# Reshaping a minibinder against a RidA family protein

The target is a RidA family protein from Alphaproteobacteria.

Target sequence: MKILNPPTVWTVPEQFRTIYTHALETPAGRTLFVSGQFGVAPDGKMHSDFPEQLGQAMDNVEALLSAAGMELKDVAKTTFFLTRATDLPALGQARRARWASDTPAAVTVIVVAALARPDALIEVEVTAVRP

Starting minibinder sequence: GEELKKKQAKNVADLKKKILKYFSKYPKNVSLWMMAAFMTDVLDDNADKTLEELKQALVDHFKEVISPKGLNILDKEDTEIVKTLLEKIIKSDN

A model of the two together, with the target as the first chain:
């Protein structure tokens, strides 16, 4: 995978260099599209608090990558959908603790009015490519 | 040693708690909560520093954010809000 940082685009701030890049070019390979993951556990239950929902959503993504024979390093694009601005610090903390990389994915973070489940605080969508 | 590491961890935890508390007055302002997230990252990046160095790191980061080549994520009103909240955090004892 190749990070693209042309001088004609604004610079990724140093404090974010391990958690997103502007663009990531991938060679040809197997592509996995992961549907947005809520913090729903295998038993169908979802915690009420944000750190637990996010942790479960991240676990679900990792499990789906593993089922495809892939790893976090194969993730090319991640989108985080939140319903509350107040959860942004906890999102940043979890991303740095679990999903930091010297070659991070392209990332979008959005605070939205609602998600498809009324109790959902976070949804995580991933695309991965393994050459 | 161990006593120093415990004090450092407590300083970081206490400052994070103050950030979350003071910024809670603006629960729907995404720009302010991005700034709050940045401030907690600054504390984590400086976790081995003294309380005064942690406070100074927050001030230095804010100055960088509002500089001409900074992130420029705050409008004029939000800049004054952050300045006020940061001053409260710096003055507080814990």
């Amino acid at each position: 995978m190749k990070i693209l940082n042309p001088p004609t685009v604004w610079t990724v701030p140093e404090q974010f260099r391990t958690i997103y890049t502007h663009a990531l070019e991938t060679p040809a390979g197997r592509t996995l599209f992961v549907s947005g993951q809520f913090g729903v556990a295998p038993d169908g239950k979802m915690h009420s608090d944000f750190p637990e929902q996010l942790g479960q959503a991240m676990d679900n993504v990792e499990a789906l990558l593993s089922a495809a024979g892939m790893e976090l390093k194969d993730v090319a694009k991640t989108t985080f959908f939140l319903t509350r601005a107040t959860d942004l610090p906890a999102l940043g903390q979890a991303r740095r603790a679990r999903w930091a990389s010297d070659t991070p994915a392209a990332v979008t973070v959005i605070v939205v009015a609602a998600l498809a489940r009324p109790d959902a605080l976070i949804e995580v969508e991933v695309t991965a490519v393994r050459p | 040693g161990e006593e120093l590491k415990k004090k450092q961890a407590k300083n970081v935890a206490d400052l994070k708690k103050k950030i979350l508390k003071y910024f809670s007055k603006y629960p729907k302002n995404v720009s302010l909560w991005m700034m709050a997230a940045f401030m907690t990252d600054v504390l984590d990046d400086n976790a081995d520093k003294t309380l005064e160095e942690l406070k100074q790191a927050l001030v230095d980061h804010f100055k960088e954010v509002i500089s001409p080549k900074g992130l420029n994520i705050l409008d004029k009103e939000d800049t004054e809000i952050v300045k006020t909240l940061l001053e409260k955090i710096i003055k507080s004892d814990n």

Every structure and every binding outcome described here was computed from models, and none has been tested at the bench.

## 1. A36T/A37L/D41E/L71F

The first variant carried four swaps. Three sat on the binder's second helix: A36, which only grazed the target's P89; A37, which lay against target residues L88 and P89; and D41, which paired its negative charge with R96 of the target in a salt bridge. The fourth, L71, sat in a loop and rested on the target's P13.

With A36T/A37L/D41E/L71F in place, the binder was predicted to underperform the starting design by a wide margin, so the start remained the working design. The model gave no trustworthy placement of the variant on the target, so there are no new contacts to read. One possibility is that leucine, bulkier than alanine, was hard to fit at 37, but the four swaps cannot be separated.

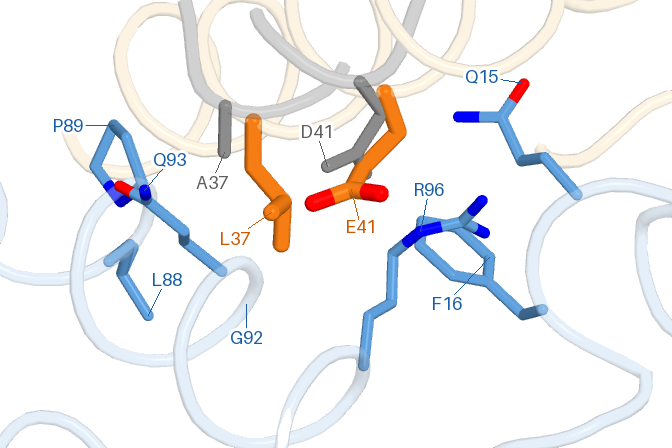
Close-up of A37L and D41E, with old side chains in gray, new ones in orange and target residues Q15, F16, L88, P89, G92, Q93 and R96 in blue. Dashes in these pictures mark polar contacts in a single prediction; the description keeps to bonds found in a majority of the models.

## 2. V30D/W33T/F38S

These three swaps also fell on helix 2. V30 touched A85 and V111 of the target, W33 spread over A85, T86 and P89, and F38 lay against F16. All three original side chains are hydrophobic; the replacements were an acid and two small alcohols.

For V30D/W33T/F38S, the predicted outcome was a large loss of affinity, and the working design stayed as it was. Again the modelled complex was too uncertain to yield contacts. The likely reason is that polar or charged groups replaced hydrophobic ones where the target surface is itself largely nonpolar.

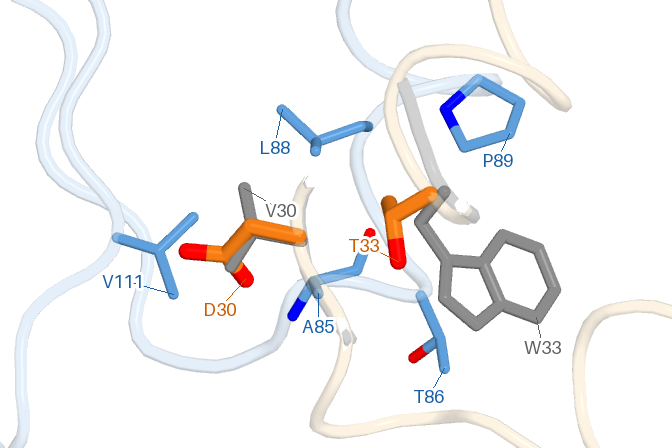
Close-up of V30D and W33T, with the variant laid onto the earlier design's pose and target residues A85, T86, L88, P89 and V111 drawn.

## 3. T40I/V42W/L71W

Here all three swaps brought in larger hydrophobic side chains. On helix 2, T40 only brushed the target's P89, and V42 had no lasting contact. In the loop, L71 still rested on P13.

The T40I/V42W/L71W variant showed improved binding to the target in the predictions, and it became the working design. I40 now lay against the target's Q93, W42 came just within reach of Q15, and W71 covered F16 as well as P13. The backbone of F38, itself unchanged, also gained an H-bond to Q15. The added hydrophobic surface probably helped, though the gain belongs to the three swaps together.

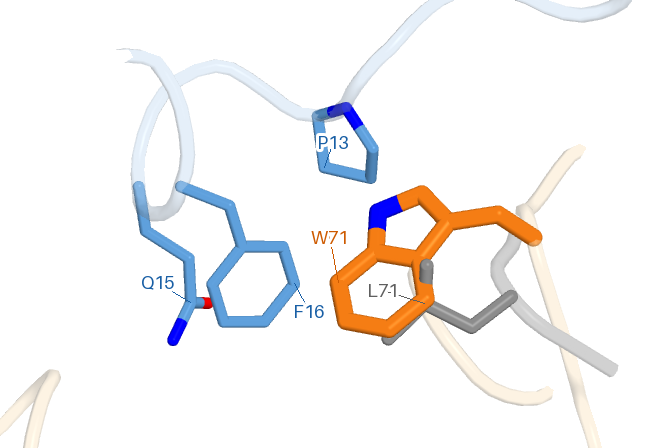
Close-up of L71W, with target residues P13, Q15 and F16 drawn.

## 4. K16Q/D41F/W71G

K16, on helix 1, barely reached the target's Q93. D41 still held its salt bridge with R96, and W71 covered P13 and F16. The swaps removed a charge at each of the first two positions and the whole side chain at the third.

With K16Q/D41F/W71G in place, the binder was predicted to underperform the working design, which was therefore kept. Q16 touched Q93 as lightly as the lysine had. F41 made broad contact with Q15, F16, G92, Q93 and R96, but G71 touched nothing, A37 lost L88, and the backbone H-bond from F38 to Q15 disappeared. The new aromatic contacts apparently did not make up for what was lost, including the tryptophan's hydrophobic surface.

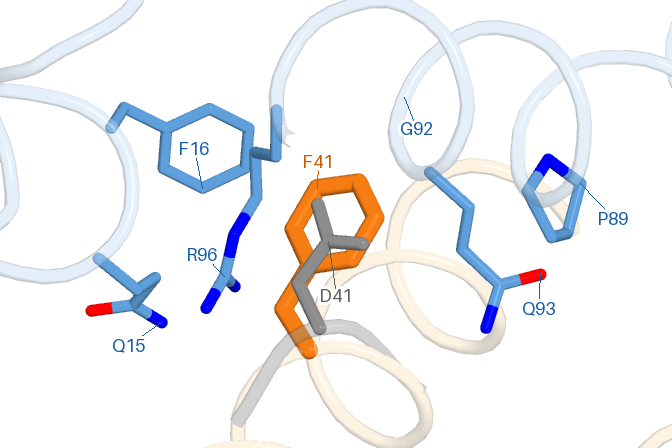
Close-up of D41F, with target residues Q15, F16, P89, G92, Q93 and R96 drawn.

## 5. P27I/I40V/F62N

P27, in the loop before helix 2, skimmed A85 and T86 of the target. I40 lay against Q93, and F62, on helix 3, just touched Q15. I40V was the mildest swap, trimming a hydrophobic side chain slightly; F62N turned an aromatic into a polar amide.

For P27I/I40V/F62N, the predicted outcome was a large loss of affinity, and the working design did not change. No reliable pose emerged, so the contacts cannot say which swap was responsible. Loss of the proline, which restricts the backbone, is one candidate.

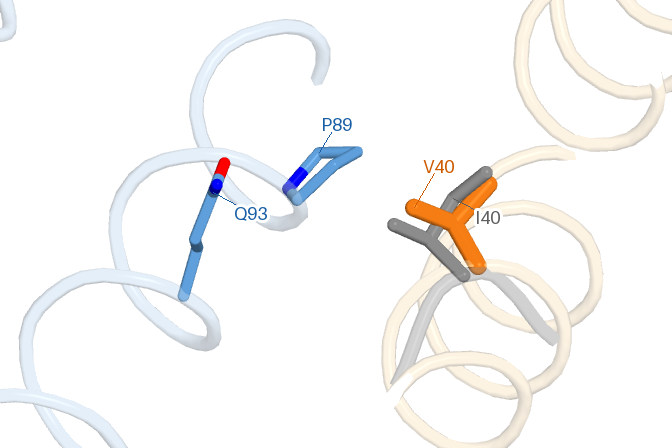
Close-up of I40V, with target residues P89 and Q93 drawn.

## 6. K16Q/F38L/D41S/D78E

K16Q returned, this time with different partners. F38 lay against the target's F16 while its backbone H-bonded to Q15, and D41 formed its salt bridge with R96. D78, on helix 4, was away from the target.

The K16Q/F38L/D41S/D78E variant showed improved binding to the target in the predictions, and it was carried forward as the working design. L38 kept the backbone H-bond and the contact with F16, and its side chain now lay against Q15 too. S41 replaced the salt bridge with an H-bond to R96. Q16 still only grazed Q93, and E78 touched nothing. A flexible leucine may suit the mixed surface of Q15 and F16, but the gain cannot be divided among the four swaps.

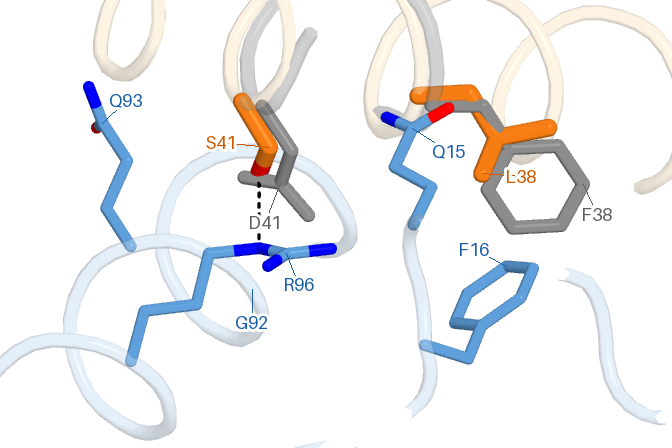
Close-up of F38L and D41S, with target residues Q15, F16, G92, Q93 and R96 drawn.

## 7. W33N/A36M/I40T

W33 still covered A85, T86 and P89 of the target, A36 grazed P89, and I40 now lay against both P89 and Q93. The variant put a polar amide at 33, a long hydrophobic chain at 36, and the starting design's threonine back at 40.

With W33N/A36M/I40T in place, the binder was predicted to underperform the working design by a wide margin, and it was dropped. Its position on the target could not be modelled with confidence. Asparagine offers far less hydrophobic surface than tryptophan, which may be the main cost, although the other two swaps could have contributed.

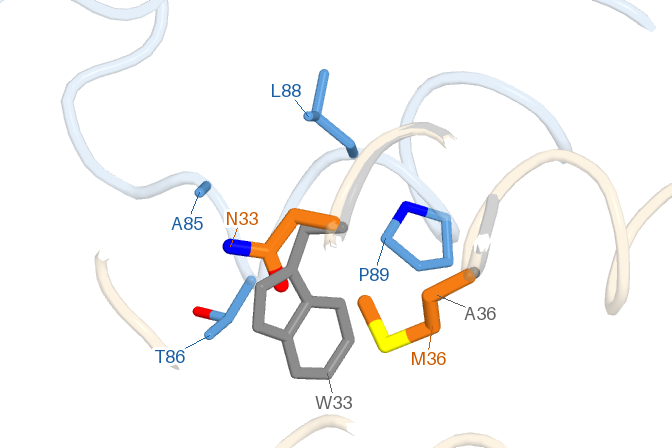
Close-up of W33N and A36M, with the variant laid onto the earlier design's pose and target residues A85, T86, L88 and P89 drawn.

## 8. L20M/A36G/A37F/S41A

L20, on helix 1, rested on the target's P89, which A36 also grazed. A37 sat against L88 and P89, and S41 held R96 with an H-bond.

For L20M/A36G/A37F/S41A, the predicted outcome was a large loss of affinity, leaving the working design in place. M20 kept P89, while G36 lost it. F37 reached F16, I19, P89, G92 and R96 but let go of L88. A41 touched Q15 and R96 without the H-bond. Nearby, L38 lost both its backbone H-bond to Q15 and its side-chain contact there, and W71 came away from F16. The large phenylalanine may have pushed its neighbors out of place.

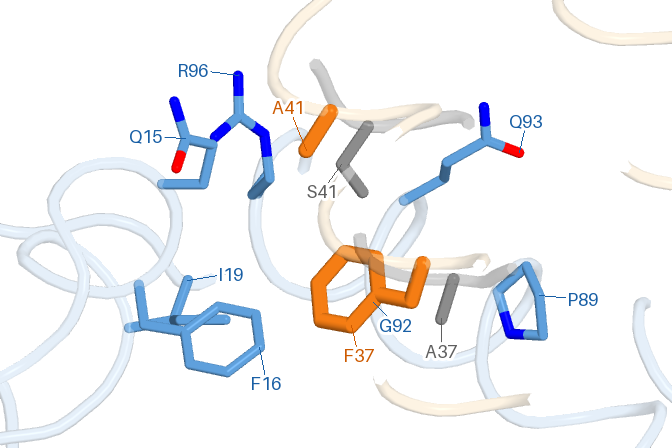
Close-up of A37F and S41A, with target residues Q15, F16, I19, P89, G92, Q93 and R96 drawn.

## 9. L38A/I40M/W71K

All three swaps replaced hydrophobic side chains that were touching the target: L38 on Q15 and F16, I40 on P89 and Q93, and W71 on P13 and F16.

The L38A/I40M/W71K variant showed much reduced binding to the target in the predictions, so the working design stood. A38 kept only F16, M40 made faint contact with P89 and R96, and K71 had none. There were polar gains: the S41 side chain H-bonded to the backbone of Q15, and D44 exchanged its H-bond with Q93 for a salt bridge with R96. These seem not to have offset the lost hydrophobic contact.

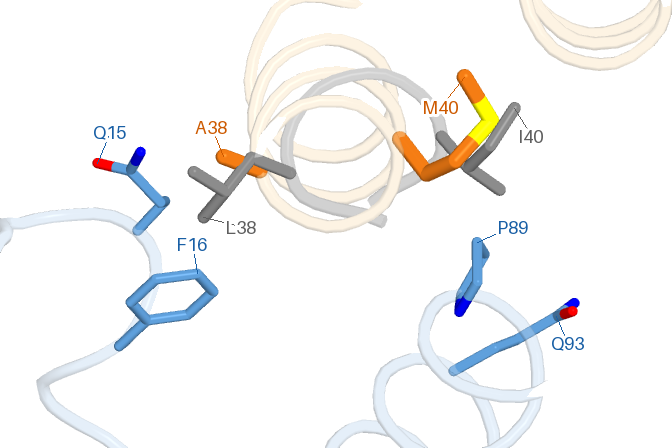
Close-up of L38A and I40M, with target residues Q15, F16, P89 and Q93 drawn.

## 10. A37S/L38F/I40D

A37 lay against L88 and P89 of the target, L38 against Q15 and F16, and I40 against P89 and Q93. This variant added a hydroxyl at 37, restored the original phenylalanine at 38, and placed a negative charge at 40.

With A37S/L38F/I40D in place, the binder was predicted to underperform the working design, which was retained. S37 kept both neighbors and its side chain gained an H-bond to the backbone of L88. F38 kept F16 and its backbone H-bond to Q15, but its side chain no longer lay against Q15. D40 held P89 and lost Q93; S41 gained an H-bond to Q15, while D44 lost its H-bond to Q93. A charged aspartate is probably a poorer partner for P89 than isoleucine.

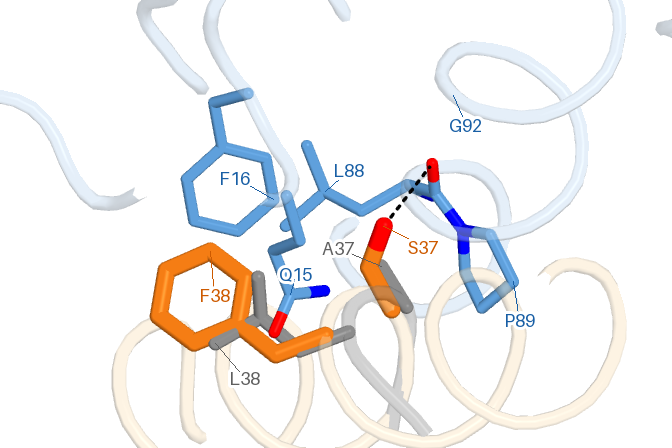
Close-up of A37S and L38F, with target residues Q15, F16, L88, P89 and G92 drawn.

## 11. P27N/A37Y/S41G/W42H

P27 skimmed A85 and T86 of the target, A37 sat on L88 and P89, S41 H-bonded to R96, and W42 now lay firmly against Q15. The swaps put a large aromatic at 37 and removed the side chain at 41.

For P27N/A37Y/S41G/W42H, the predicted outcome was a large loss of affinity, and the working design was unchanged. The model could not settle on a pose. Glycine has no side chain with which to replace the serine's H-bond, a plausible part of the loss, but any of the four swaps may have mattered.

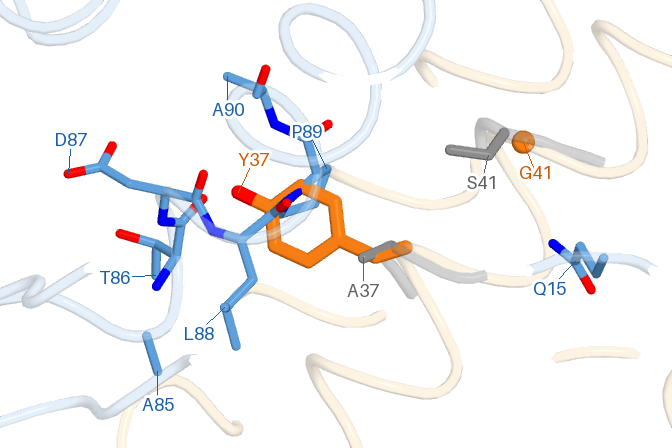
Close-up of A37Y and S41G, with the variant laid onto the earlier design's pose and target residues Q15, A85, T86, D87, L88, P89 and A90 drawn.

## 12. V30W/D44V/W71H

V30 lay against the target's V111. D44, further along helix 2, H-bonded to Q93, and W71 covered P13 and F16.

The V30W/D44V/W71H variant showed much reduced binding to the target in the predictions, and it was not carried forward. No dependable arrangement of the two chains was found. Valine's side chain cannot H-bond to Q93 as aspartate did, which could account for some of the damage; the bulk at 30 and the smaller, more polar ring at 71 remain equally open explanations.

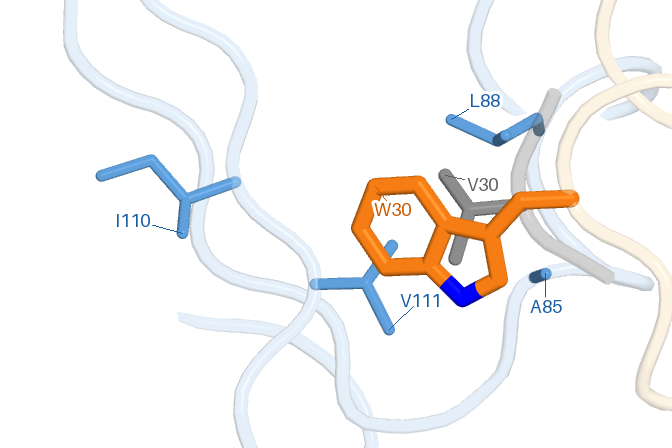
Close-up of V30W, with target residues A85, L88, I110 and V111 drawn.

## 13. P27G/M34F/L38F/W42R

M34, on helix 2, rested on the target's L88. P27 skimmed A85 and T86, L38 covered Q15 and F16, and W42 lay against Q15.

With P27G/M34F/L38F/W42R in place, the binder was predicted to underperform the working design by a wide margin, so nothing was carried forward. F34 kept L88 and added V109, and H61 gained an H-bond to Q15. F38 kept its backbone H-bond and F16 but lost its side-chain contact with Q15, R42 only grazed Q15, and G27 faintly touched T86 alone. Trading a broad aromatic for a charged, flexible arginine at 42 may have weakened the hold on Q15.

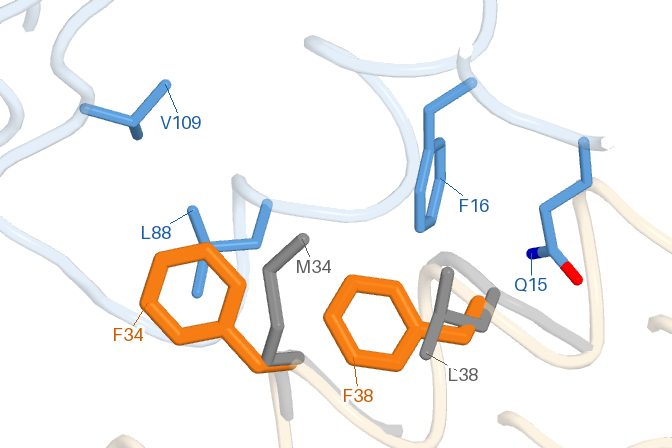
Close-up of M34F and L38F, with target residues Q15, F16, L88 and V109 drawn.

## 14. Q16K/W42V/S92K

Two of these swaps restored the starting residue: lysine at 16, where Q16 barely reached the target's Q93, and valine at 42, where W42 lay against Q15. S92, near the end of the chain, did not touch the target.

For Q16K/W42V/S92K, the predicted outcome was a loss of affinity, and the working design was kept. K16 and K92 changed nothing in direct contact, and V42 still reached Q15. The backbone of K69 gained an H-bond to T11, and W71 gained W10. However, L38 lost its backbone H-bond and side-chain contact with Q15, and D44 lost its H-bond to Q93. The smaller valine may hold the area around Q15 less firmly.

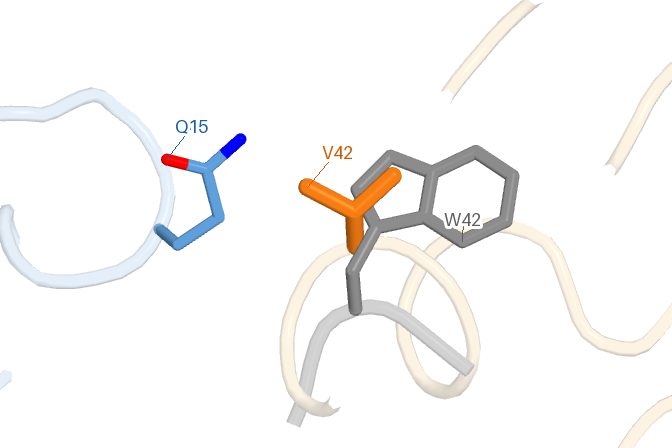
Close-up of W42V, with target residue Q15 drawn.

## 15. N29T/M34A/L38A/D45V

N29, in the loop before helix 2, grazed the target's A85. M34 rested on L88, L38 covered Q15 and F16, and D45 faced away from any steady contact.

The N29T/M34A/L38A/D45V variant showed much reduced binding to the target in the predictions, leaving the working design as it was. T29 lost A85, A34 barely met L88, and A38 only brushed Q15 and F16, without its backbone H-bond. V45 did gain contact with Q15. Cutting two long hydrophobic side chains back to alanine probably removed more than one new valine could supply.

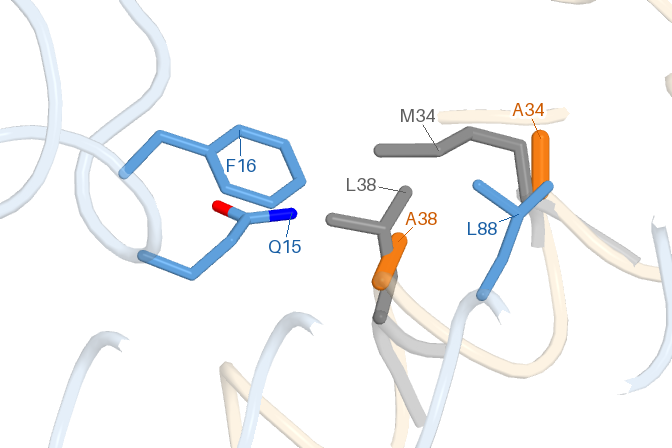
Close-up of M34A and L38A, with target residues Q15, F16 and L88 drawn.

## 16. A36V/A37V/L38Y/F62Y

Three neighboring positions on helix 2 changed together. A36 grazed P89 of the target, A37 lay on L88 and P89, and L38 covered Q15 and F16. On helix 3, F62 lightly touched Q15.

With A36V/A37V/L38Y/F62Y in place, the binder was predicted to underperform the working design by a wide margin, and it was set aside. Yet V36 met P89 more fully, V37 added F16, Y38 still covered Q15 and F16, and the backbone of S41 H-bonded to R96. Only L38's backbone H-bond and F62's light touch were lost. The contacts do not explain so large a drop; crowding from three bulkier side chains is a guess.

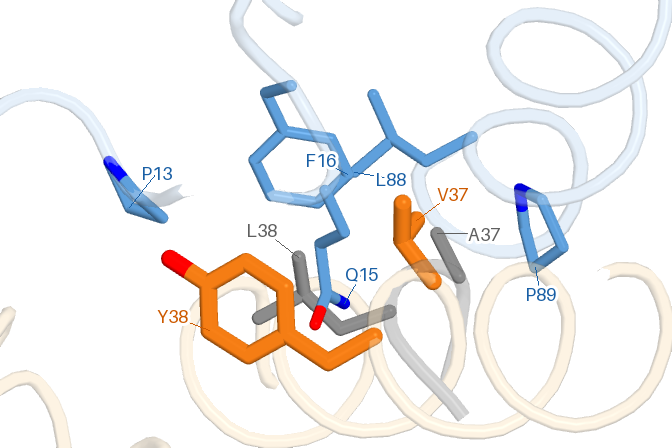
Close-up of A37V and L38Y, with target residues P13, Q15, F16, L88 and P89 drawn.

## 17. W33F/M34K/A37S/D45Y

W33 covered A85, T86 and P89 of the target, M34 rested on L88, and A37 sat on L88 and P89. D45 had no steady contact. W33F kept an aromatic ring, though a smaller one, while M34K introduced a positive charge.

For W33F/M34K/A37S/D45Y, the predicted outcome was a large loss of affinity, and the working design held. The pose could not be trusted. A lysine charge facing the hydrophobic L88 is a likely problem, but its share of the loss is unknown.

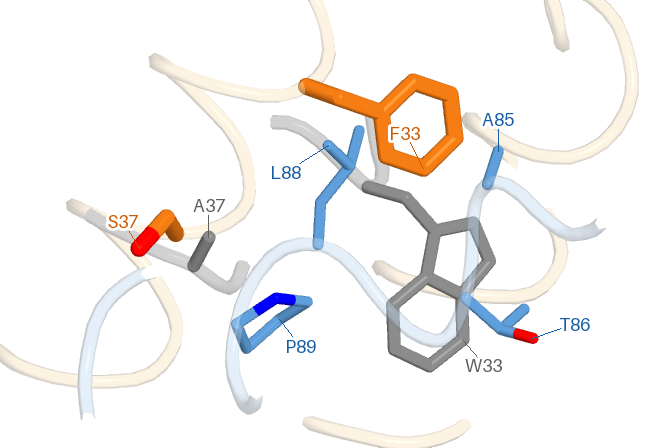
Close-up of W33F and A37S, with target residues A85, T86, L88 and P89 drawn.

## 18. V30I/I40M/F62W

V30 lay against V111 of the target, I40 against P89 and Q93, and F62 lightly against Q15. All three swaps exchanged one hydrophobic side chain for another.

The V30I/I40M/F62W variant showed much reduced binding to the target in the predictions, so the working design survived. I30 kept V111 and added A85, and W62 touched Q15 as lightly as before. M40, though, only grazed P89 and lost Q93. L38 lost its backbone H-bond and side-chain contact with Q15, and D44 lost its H-bond to Q93. The more flexible methionine may hold this spot less well than isoleucine.

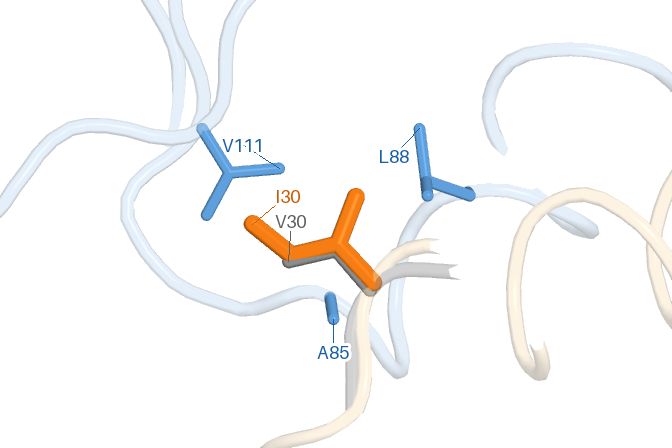
Close-up of V30I, with target residues A85, L88 and V111 drawn.

## The best design

The best design overall was the K16Q/F38L/D41S/D78E variant, built on T40I/V42W/L71W. It was predicted to bind far better than the start.

Final binder sequence: GEELKKKQAKNVADLQKKILKYFSKYPKNVSLWMMAALMISWLDDNADKTLEELKQALVDHFKEVISPKGWNILDKEETEIVKTLLEKIIKSDN

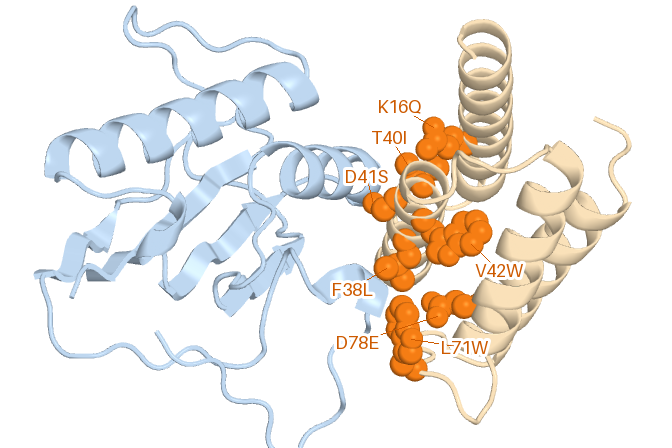
The whole final complex, with the target in pale blue, the binder in pale orange and the side chains that differ from the start as orange spheres.

## What this target wants from a binder

The predictions favor a binder whose second helix supplies most of the interface, with support from L20 on helix 1 and W71 in a loop. Since swaps were always made in groups, these lessons are tendencies rather than proven effects of single residues.

Along the target's A85, T86, L88, P89 and V111, the predictions favor hydrophobic side chains: V30, W33 and M34. Every variant that changed one of them fell far behind, including those with conservative swaps such as V30I and W33F. Position 37 looks best left as a small alanine. Larger residues there never came out ahead, and neither did serine, even when it gained an H-bond.

Around P13, Q15 and F16, the favored set is L38, W42 and W71. Alanine at 38 gave up contact both times, and glycine or lysine at 71 left P13 and F16 uncovered. Near P89 and Q93, isoleucine at 40 did best; methionine lost contact with Q93 both times it was tried.

Polar groups appear to help at the edge, where S41 H-bonds to R96 and D44 to Q93. A salt bridge to R96 was not essential, since the best design does without one. The things to avoid are charge or lost bulk at the hydrophobic positions, extra bulk at 37, and judging a variant by its new contacts alone: several gained contacts and were still predicted to bind worse.